The binder covers a patch of small ribosomal subunit protein uS9 where strands expose valine, proline and isoleucine side chains. Around this nonpolar centre lie several acidic residues, a phenylalanine from a helix, and the target's N-terminal loop.

Target sequence: MPNRLIQTVGRRKEAIVRVRLVPGTGKFTLNGKTLEEYFPNKVHQQLIKEPLVTVERTEMFDVIATLVGGGISGQAGALRLGIARALIVFEIDDRPALKKAGFLTRDPRAKERKKYGLKKARKAPQYSKR

Starting binder, a helical miniprotein of 63 residues: NKWIIRLAIDILRRPTKRSMEKLRRLKKENLRDYRKVYSIISAYYFGRISFREAIRKLRKLFA

All structures and changes in binding described here are computed predictions, with no measurement behind them. Each round makes two swaps in the binder and is compared with the parent sequence, meaning the best design so far.

## Round 1

The swaps are Tyr38Asp and Tyr44Phe, both in helix 3. Tyr38 rests on target Val22 and hydrogen-bonds to Asp62, while Tyr44 lies against target Arg4 and hydrogen-bonds to the Pro2 backbone.

The variant ranks far worse and has no reliable bound pose. One plausible cause is that Asp38 gives up the ring's packing and brings a negative charge close to the target's Asp62.

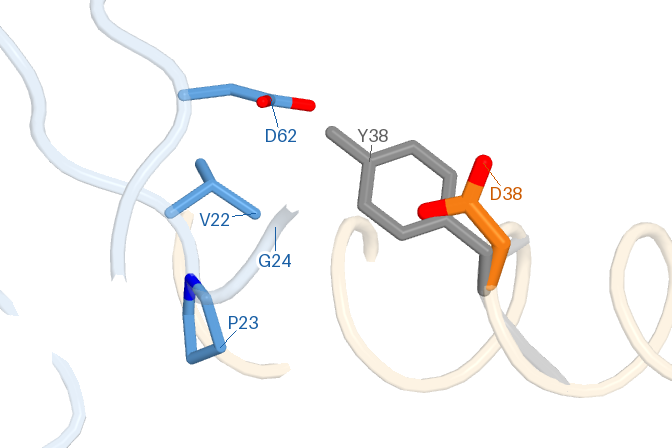
Tyr38Asp overlaid on the parent pose, with the old side chain gray, the new one orange, and target Val22, Pro23, Gly24 and Asp62 blue. Each close-up shows one of several predicted models, with close polar atoms joined by dashes; the text follows the consensus of the predictions, so the two can differ.

## Round 2

Pro15Asn changes a loop residue that sits against target Pro23, Phe61 and Phe90. Phe46Trp changes a helix 3 residue covering target Arg20, Val22 and Ile64.

This is a far poorer predicted binder, and its placement is uncertain. Asparagine may loosen the loop, and tryptophan may be too bulky for the strand surface.

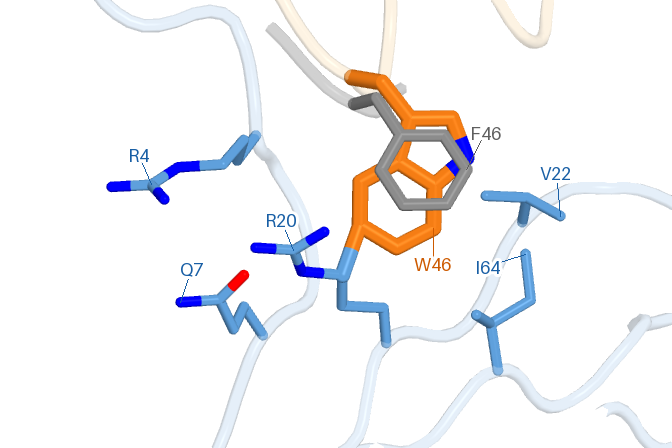
Phe46Trp with target Arg4, Arg20, Val22 and Ile64.

## Round 3

Pro15Lys replaces the same proline beside the target's two phenylalanines, and Tyr44His replaces the ring on target Pro2 and Arg4.

The result is expected to be a much weaker binder. No dependable pose emerges, but putting a flexible, charged lysine on a nonpolar patch is probably costly.

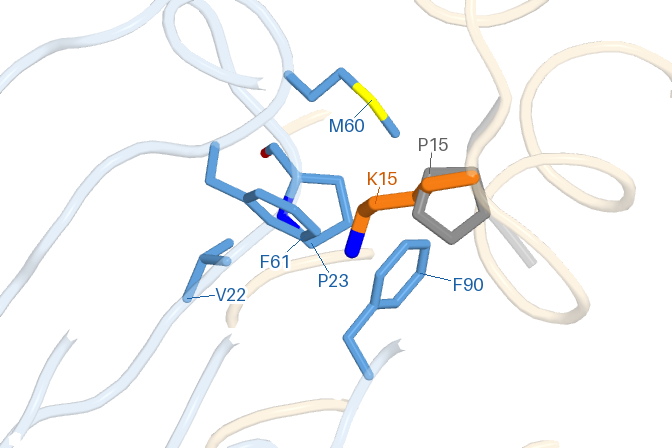
Pro15Lys overlaid on the parent pose near target Pro23, Phe61 and Phe90.

## Round 4

Here Met20Trp accompanies Tyr38Lys. From helix 2, Met20 touches target Pro23, Gly24 and Met60, while Tyr38 spans target Val22 and Asp62.

The pair ranks far worse, with no trustworthy pose. Lysine could in principle pair with the target's aspartate, but may be a poor substitute for the ring's packing. A rigid tryptophan may also not fit where methionine bends.

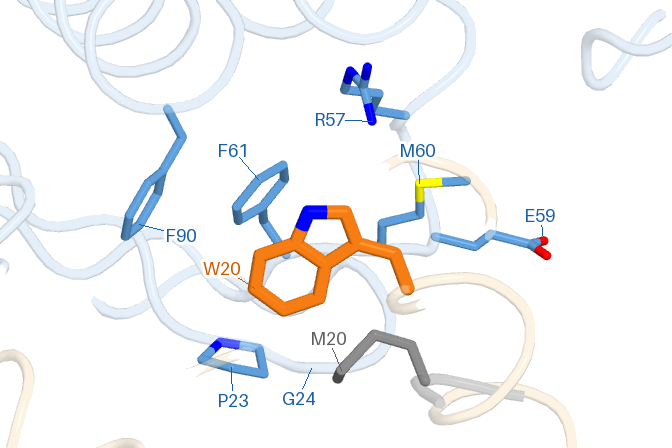
Met20Trp with target Pro23, Gly24, Glu59 and Met60.

## Round 5

Arg24Val alters a helix 2 residue that touches target Thr25 and holds Glu59 by a salt bridge and a backbone hydrogen bond. Tyr34Asn alters a helix 3 residue that only grazes target Thr25.

The variant is a poorer predicted binder and cannot be placed with confidence. Valine can make neither of arginine's polar interactions, which is the likeliest cost.

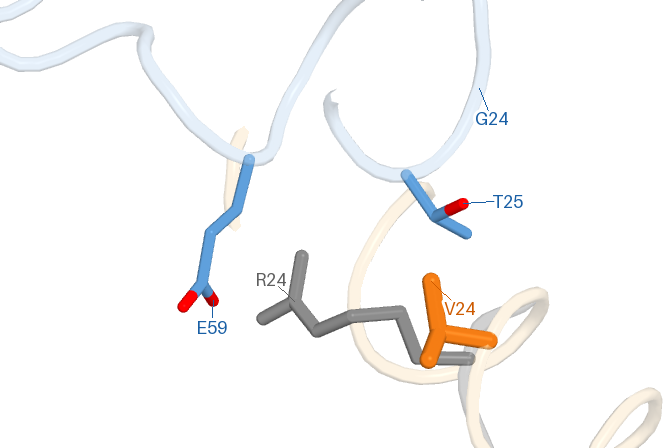
Arg24Val overlaid on the parent pose near target Gly24, Thr25 and Glu59.

## Round 6

Met20Tyr and Ile41Tyr change two residues that meet target Pro23, from helices 2 and 3 respectively.

A much weaker binder is expected. The bound geometry is unresolved, though two new rings around one proline could well crowd the centre of the interface.

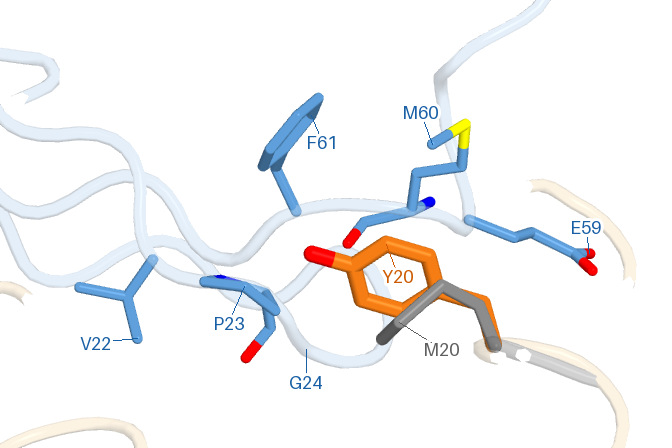
Met20Tyr overlaid on the parent pose near target Pro23, Gly24 and Met60.

## Round 7

Phe46Leu replaces the ring on target Arg20, Val22 and Ile64. Arg48Glu reverses the charge of a loop residue with no consistent target contact.

This is a far better predicted binder, and it becomes the parent sequence. Leu46 covers the same target residues, binder Ser42 now meets target Val22, and binder Lys17 stops packing against target Glu56. The smaller leucine may let helix 3 settle closer, while Glu48 may ease repulsion within a very basic binder. Their shares cannot be separated.

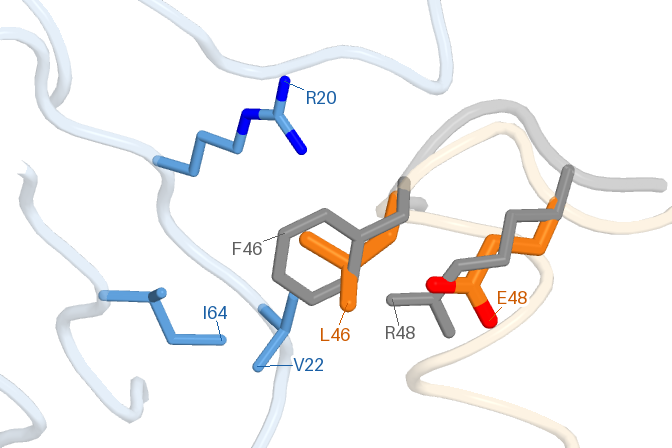
Phe46Leu and Arg48Glu with target Arg20, Val22 and Ile64.

## Round 8

The swaps are Thr16Trp, at a loop position that brushes target Met60, and Ile41Phe, directly against target Pro23.

The design ranks far worse and lacks a reliable pose. As in round 6, a ring at binder position 41 may be too large, although both tests include another bulky swap.

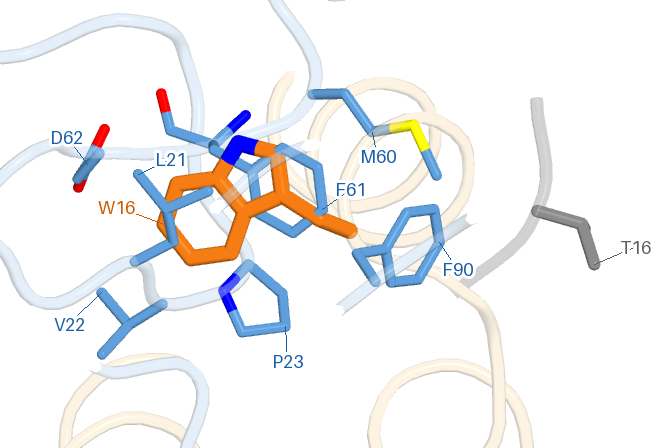
Thr16Trp overlaid on the parent pose near target Pro23, Met60, Phe61 and Phe90.

## Round 9

Lys17Arg changes a helix 2 residue in light contact with target Met60. Leu46Ser changes the leucine on target Arg20, Val22 and Ile64.

The variant is expected to be a much weaker binder. Arg17 leans on target Met60 and hydrogen-bonds to the Val55 backbone, but approaches the like-charged Arg57. Ser46 hardly reaches the target, and binder Lys27 and Ser42 lose their links to target Thr25 and Val22. Lost nonpolar cover on the strands probably outweighs any gain.

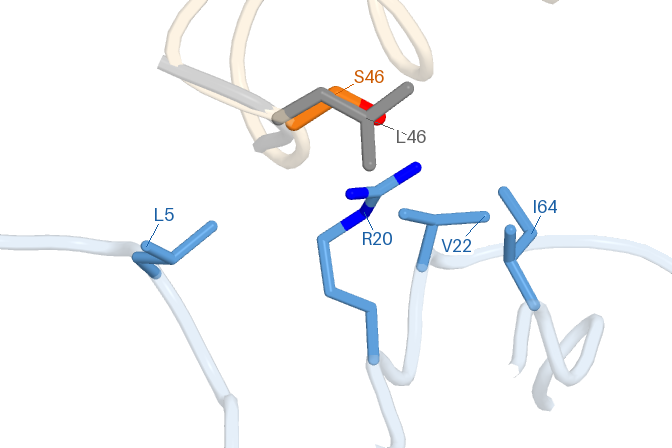
Leu46Ser with target Leu5, Arg20, Val22 and Ile64.

## Round 10

Tyr45Leu replaces a helix 3 ring spread across target Arg4, Ile6, Val22 and Pro23. Ser50Thr changes a loop residue with no lasting contact.

Together they give a far poorer predicted binder of uncertain placement. Leucine probably cannot cover the area that the flat ring does.

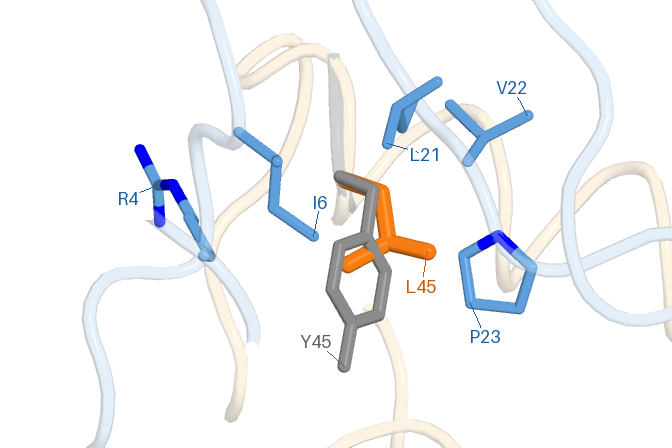
Tyr45Leu overlaid on the parent pose near target Arg4, Ile6, Val22 and Pro23.

## Round 11

In helix 1, Ile11Met comes with Leu12Tyr. Ile11 touches target Pro23, whereas Leu12 has no regular partner on the target.

This ranks far worse, and no convincing pose is found. The longer methionine may fit poorly against the proline, or the tyrosine may disturb the binder's own packing.

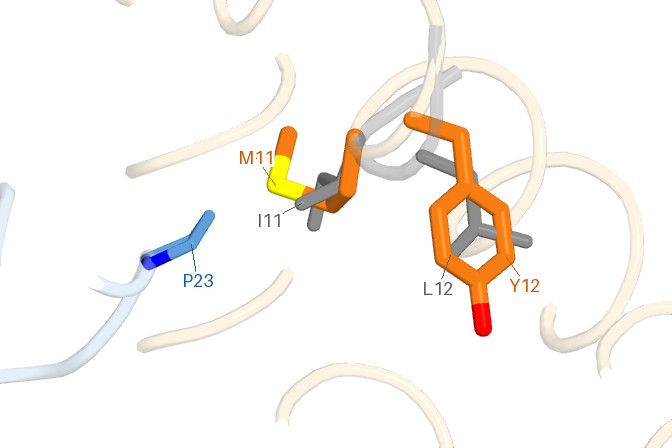
Ile11Met and Leu12Tyr overlaid on the parent pose near target Pro23.

## Round 12

Tyr38Arg and Tyr44Ile replace the ring on target Val22 and Asp62 and the ring on target Arg4.

The outcome is a far poorer predicted binder. Arg38 forms a salt bridge with target Asp62 and a hydrogen bond to the Pro23 backbone, but no longer covers Val22. Ile44 only skims target Arg4, and binder Lys27, Tyr34 and Ser42 also lose contacts. A new charge pair apparently does not repay the lost packing.

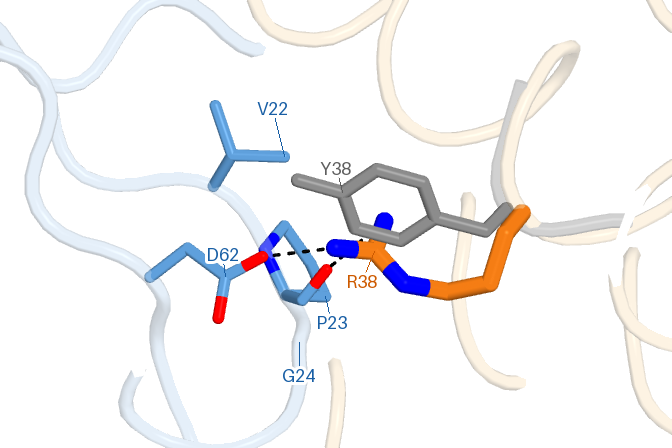
Tyr38Arg with target Val22, Pro23, Gly24 and Asp62.

## Round 13

Ile11Val and Ile41Val each take one carbon off a side chain that touches target Pro23.

The variant ranks better, so both swaps join the parent sequence. Both valines still touch the proline, and the contacts alone do not explain the gain. Slightly smaller branched side chains may simply accommodate it more comfortably.

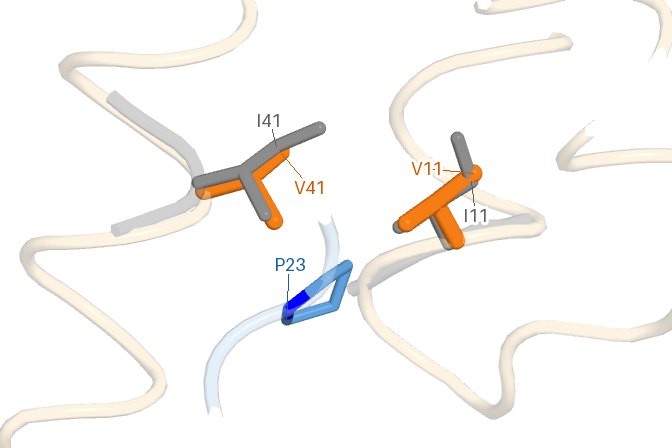
Ile11Val and Ile41Val with target Pro23.

## Round 14

Tyr44Phe and Tyr45Trp change neighbouring rings. In the parent sequence, Tyr44 lies on target Asn3 and Arg4, and Tyr45 on target Arg4, Ile6, Val22 and Pro23.

The variant ranks about the same and is not carried forward. Phe44 adds target Pro2, while Trp45 adds target Phe61 and Phe90 and a backbone-to-backbone hydrogen bond with Leu5. Binder Pro15, however, loses target Pro23 and Phe61, so gains and losses may cancel.

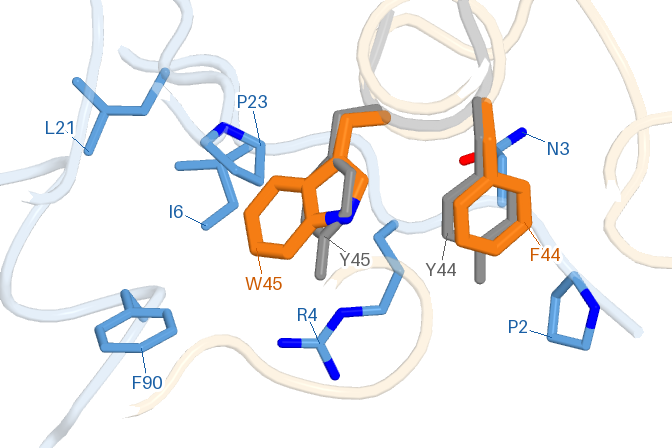
Tyr45Trp and Tyr44Phe with target Pro2, Arg4, Ile6, Pro23 and Phe90.

## Round 15

Arg24Ile replaces the partner of target Glu59, and Glu48Ser replaces a loop residue without a persistent contact.

This design is expected to be a much weaker binder, and its pose is unreliable. It echoes round 5, suggesting that a branched nonpolar residue cannot stand in for this arginine, though losing Glu48 may contribute.

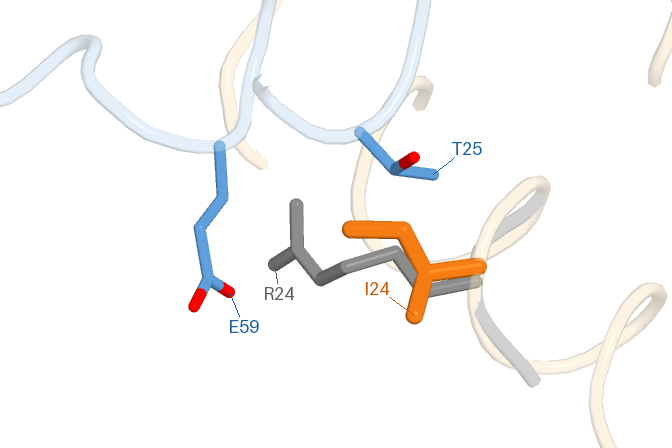
Arg24Ile overlaid on the parent pose near target Thr25 and Glu59.

## Round 16

Pro15Tyr is paired with Tyr45Met. Pro15 nestles among target Pro23, Met60, Phe61 and Phe90, and Tyr45 bridges the target's N-terminal loop and the strand carrying Val22.

The pair ranks far worse, leaving no clear pose. Tyrosine lacks proline's backbone constraint and methionine lacks a flat face, and either could be responsible.

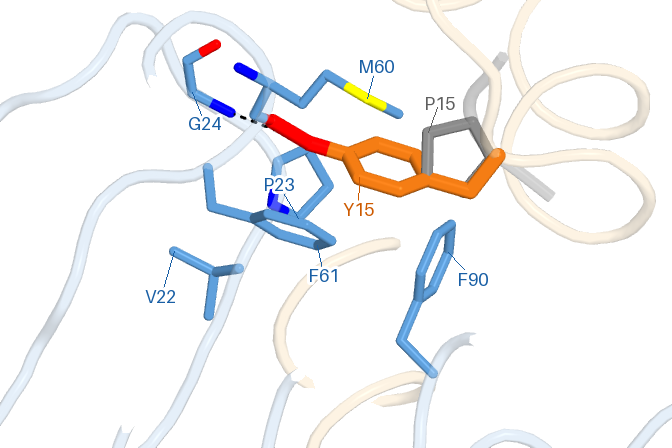
Pro15Tyr with target Pro23, Met60, Phe61 and Phe90.

## Round 17

Val11Leu changes a contact with target Pro23, while Thr16Met changes the loop residue that grazes target Met60.

The variant is a far poorer predicted binder and has no dependable pose. Both swaps add bulk, which may hold helix 1 and its loop away from the target.

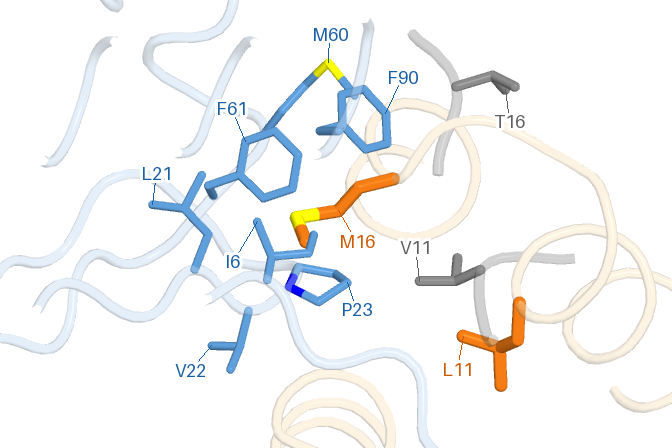
Thr16Met and Val11Leu overlaid on the parent pose near target Pro23, Met60, Phe61 and Phe90.

## Round 18

The swaps are Val11Met, at target Pro23, and Leu46Ile, over target Arg20, Val22 and Ile64.

A weaker binder is expected. Met11 makes only glancing contact with the proline, as Ile46 does with target Leu5, Arg20 and Val22. Binder Arg14 is no longer close to the like-charged target Arg4, but looser packing seems to matter more. Both new residues are nonpolar, which points to shape as the problem.

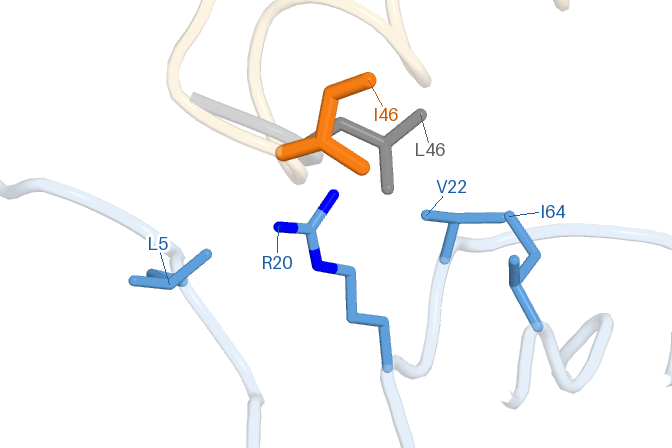
Leu46Ile with target Leu5, Arg20, Val22 and Ile64.

## Round 19

Pro15Val replaces the proline against target Pro23, Met60, Phe61 and Phe90. Tyr45Ile replaces the ring across target Arg4, Ile6, Val22 and Pro23.

The result ranks far worse and cannot be reliably positioned. Nonpolar character alone is probably no substitute for the proline's rigidity or the ring's breadth.

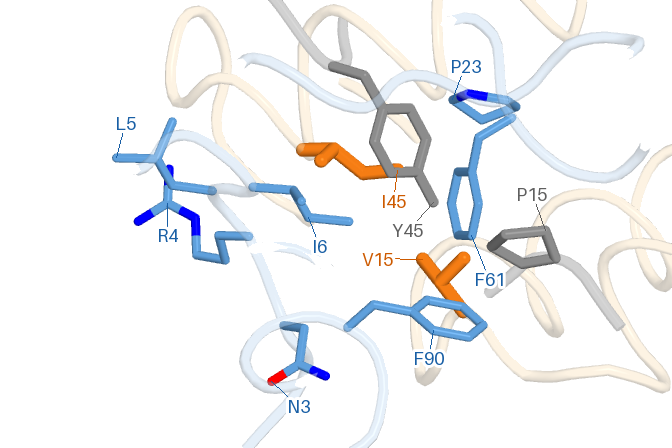
Tyr45Ile and Pro15Val with target Arg4, Ile6, Pro23, Phe61 and Phe90.

## What this target wants

The best design comes from round 13 and carries Ile11Val, Ile41Val, Phe46Leu and Arg48Glu. It is a far better predicted binder than the start, with a confidently modelled interface.

Final sequence: NKWIIRLAIDVLRRPTKRSMEKLRRLKKENLRDYRKVYSIVSAYYLGEISFREAIRKLRKLFA

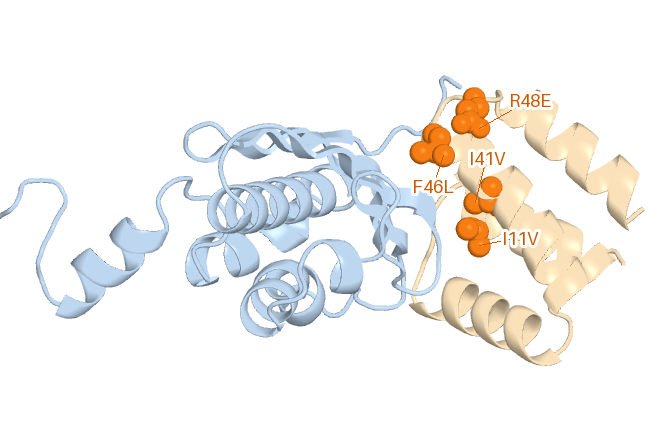
The whole final complex, with the target pale blue, the binder pale orange, and side chains that differ from the start as orange spheres.

The predictions favor a close nonpolar fit around target Val22 and Pro23. On the binder, that means small valines at 11 and 41, proline at 15, a flexible methionine at 20, and leucine at 46 over target Arg20, Val22 and Ile64. They also favor aromatic rings along helix 3: tyrosine at 38, which combines packing with a hydrogen bond to target Asp62, and tyrosines at 44 and 45, where a phenylalanine and tryptophan pair does about as well.

At the acidic rim, the modelled interface pairs binder Arg14, Lys17 and Arg24 with target Glu91, Glu56 and Glu59 respectively. Of those charges, only Arg24 is ever removed, and because all swaps come in pairs, each position's preference remains an inference.

The predictions argue against extra bulk at binder positions 11, 16, 20 and 41, against replacing Pro15, and against a nonpolar residue at 24. They also disfavor serine, isoleucine or tryptophan at 46, and giving up the rings at 38, 44 and 45, even in exchange for a salt bridge.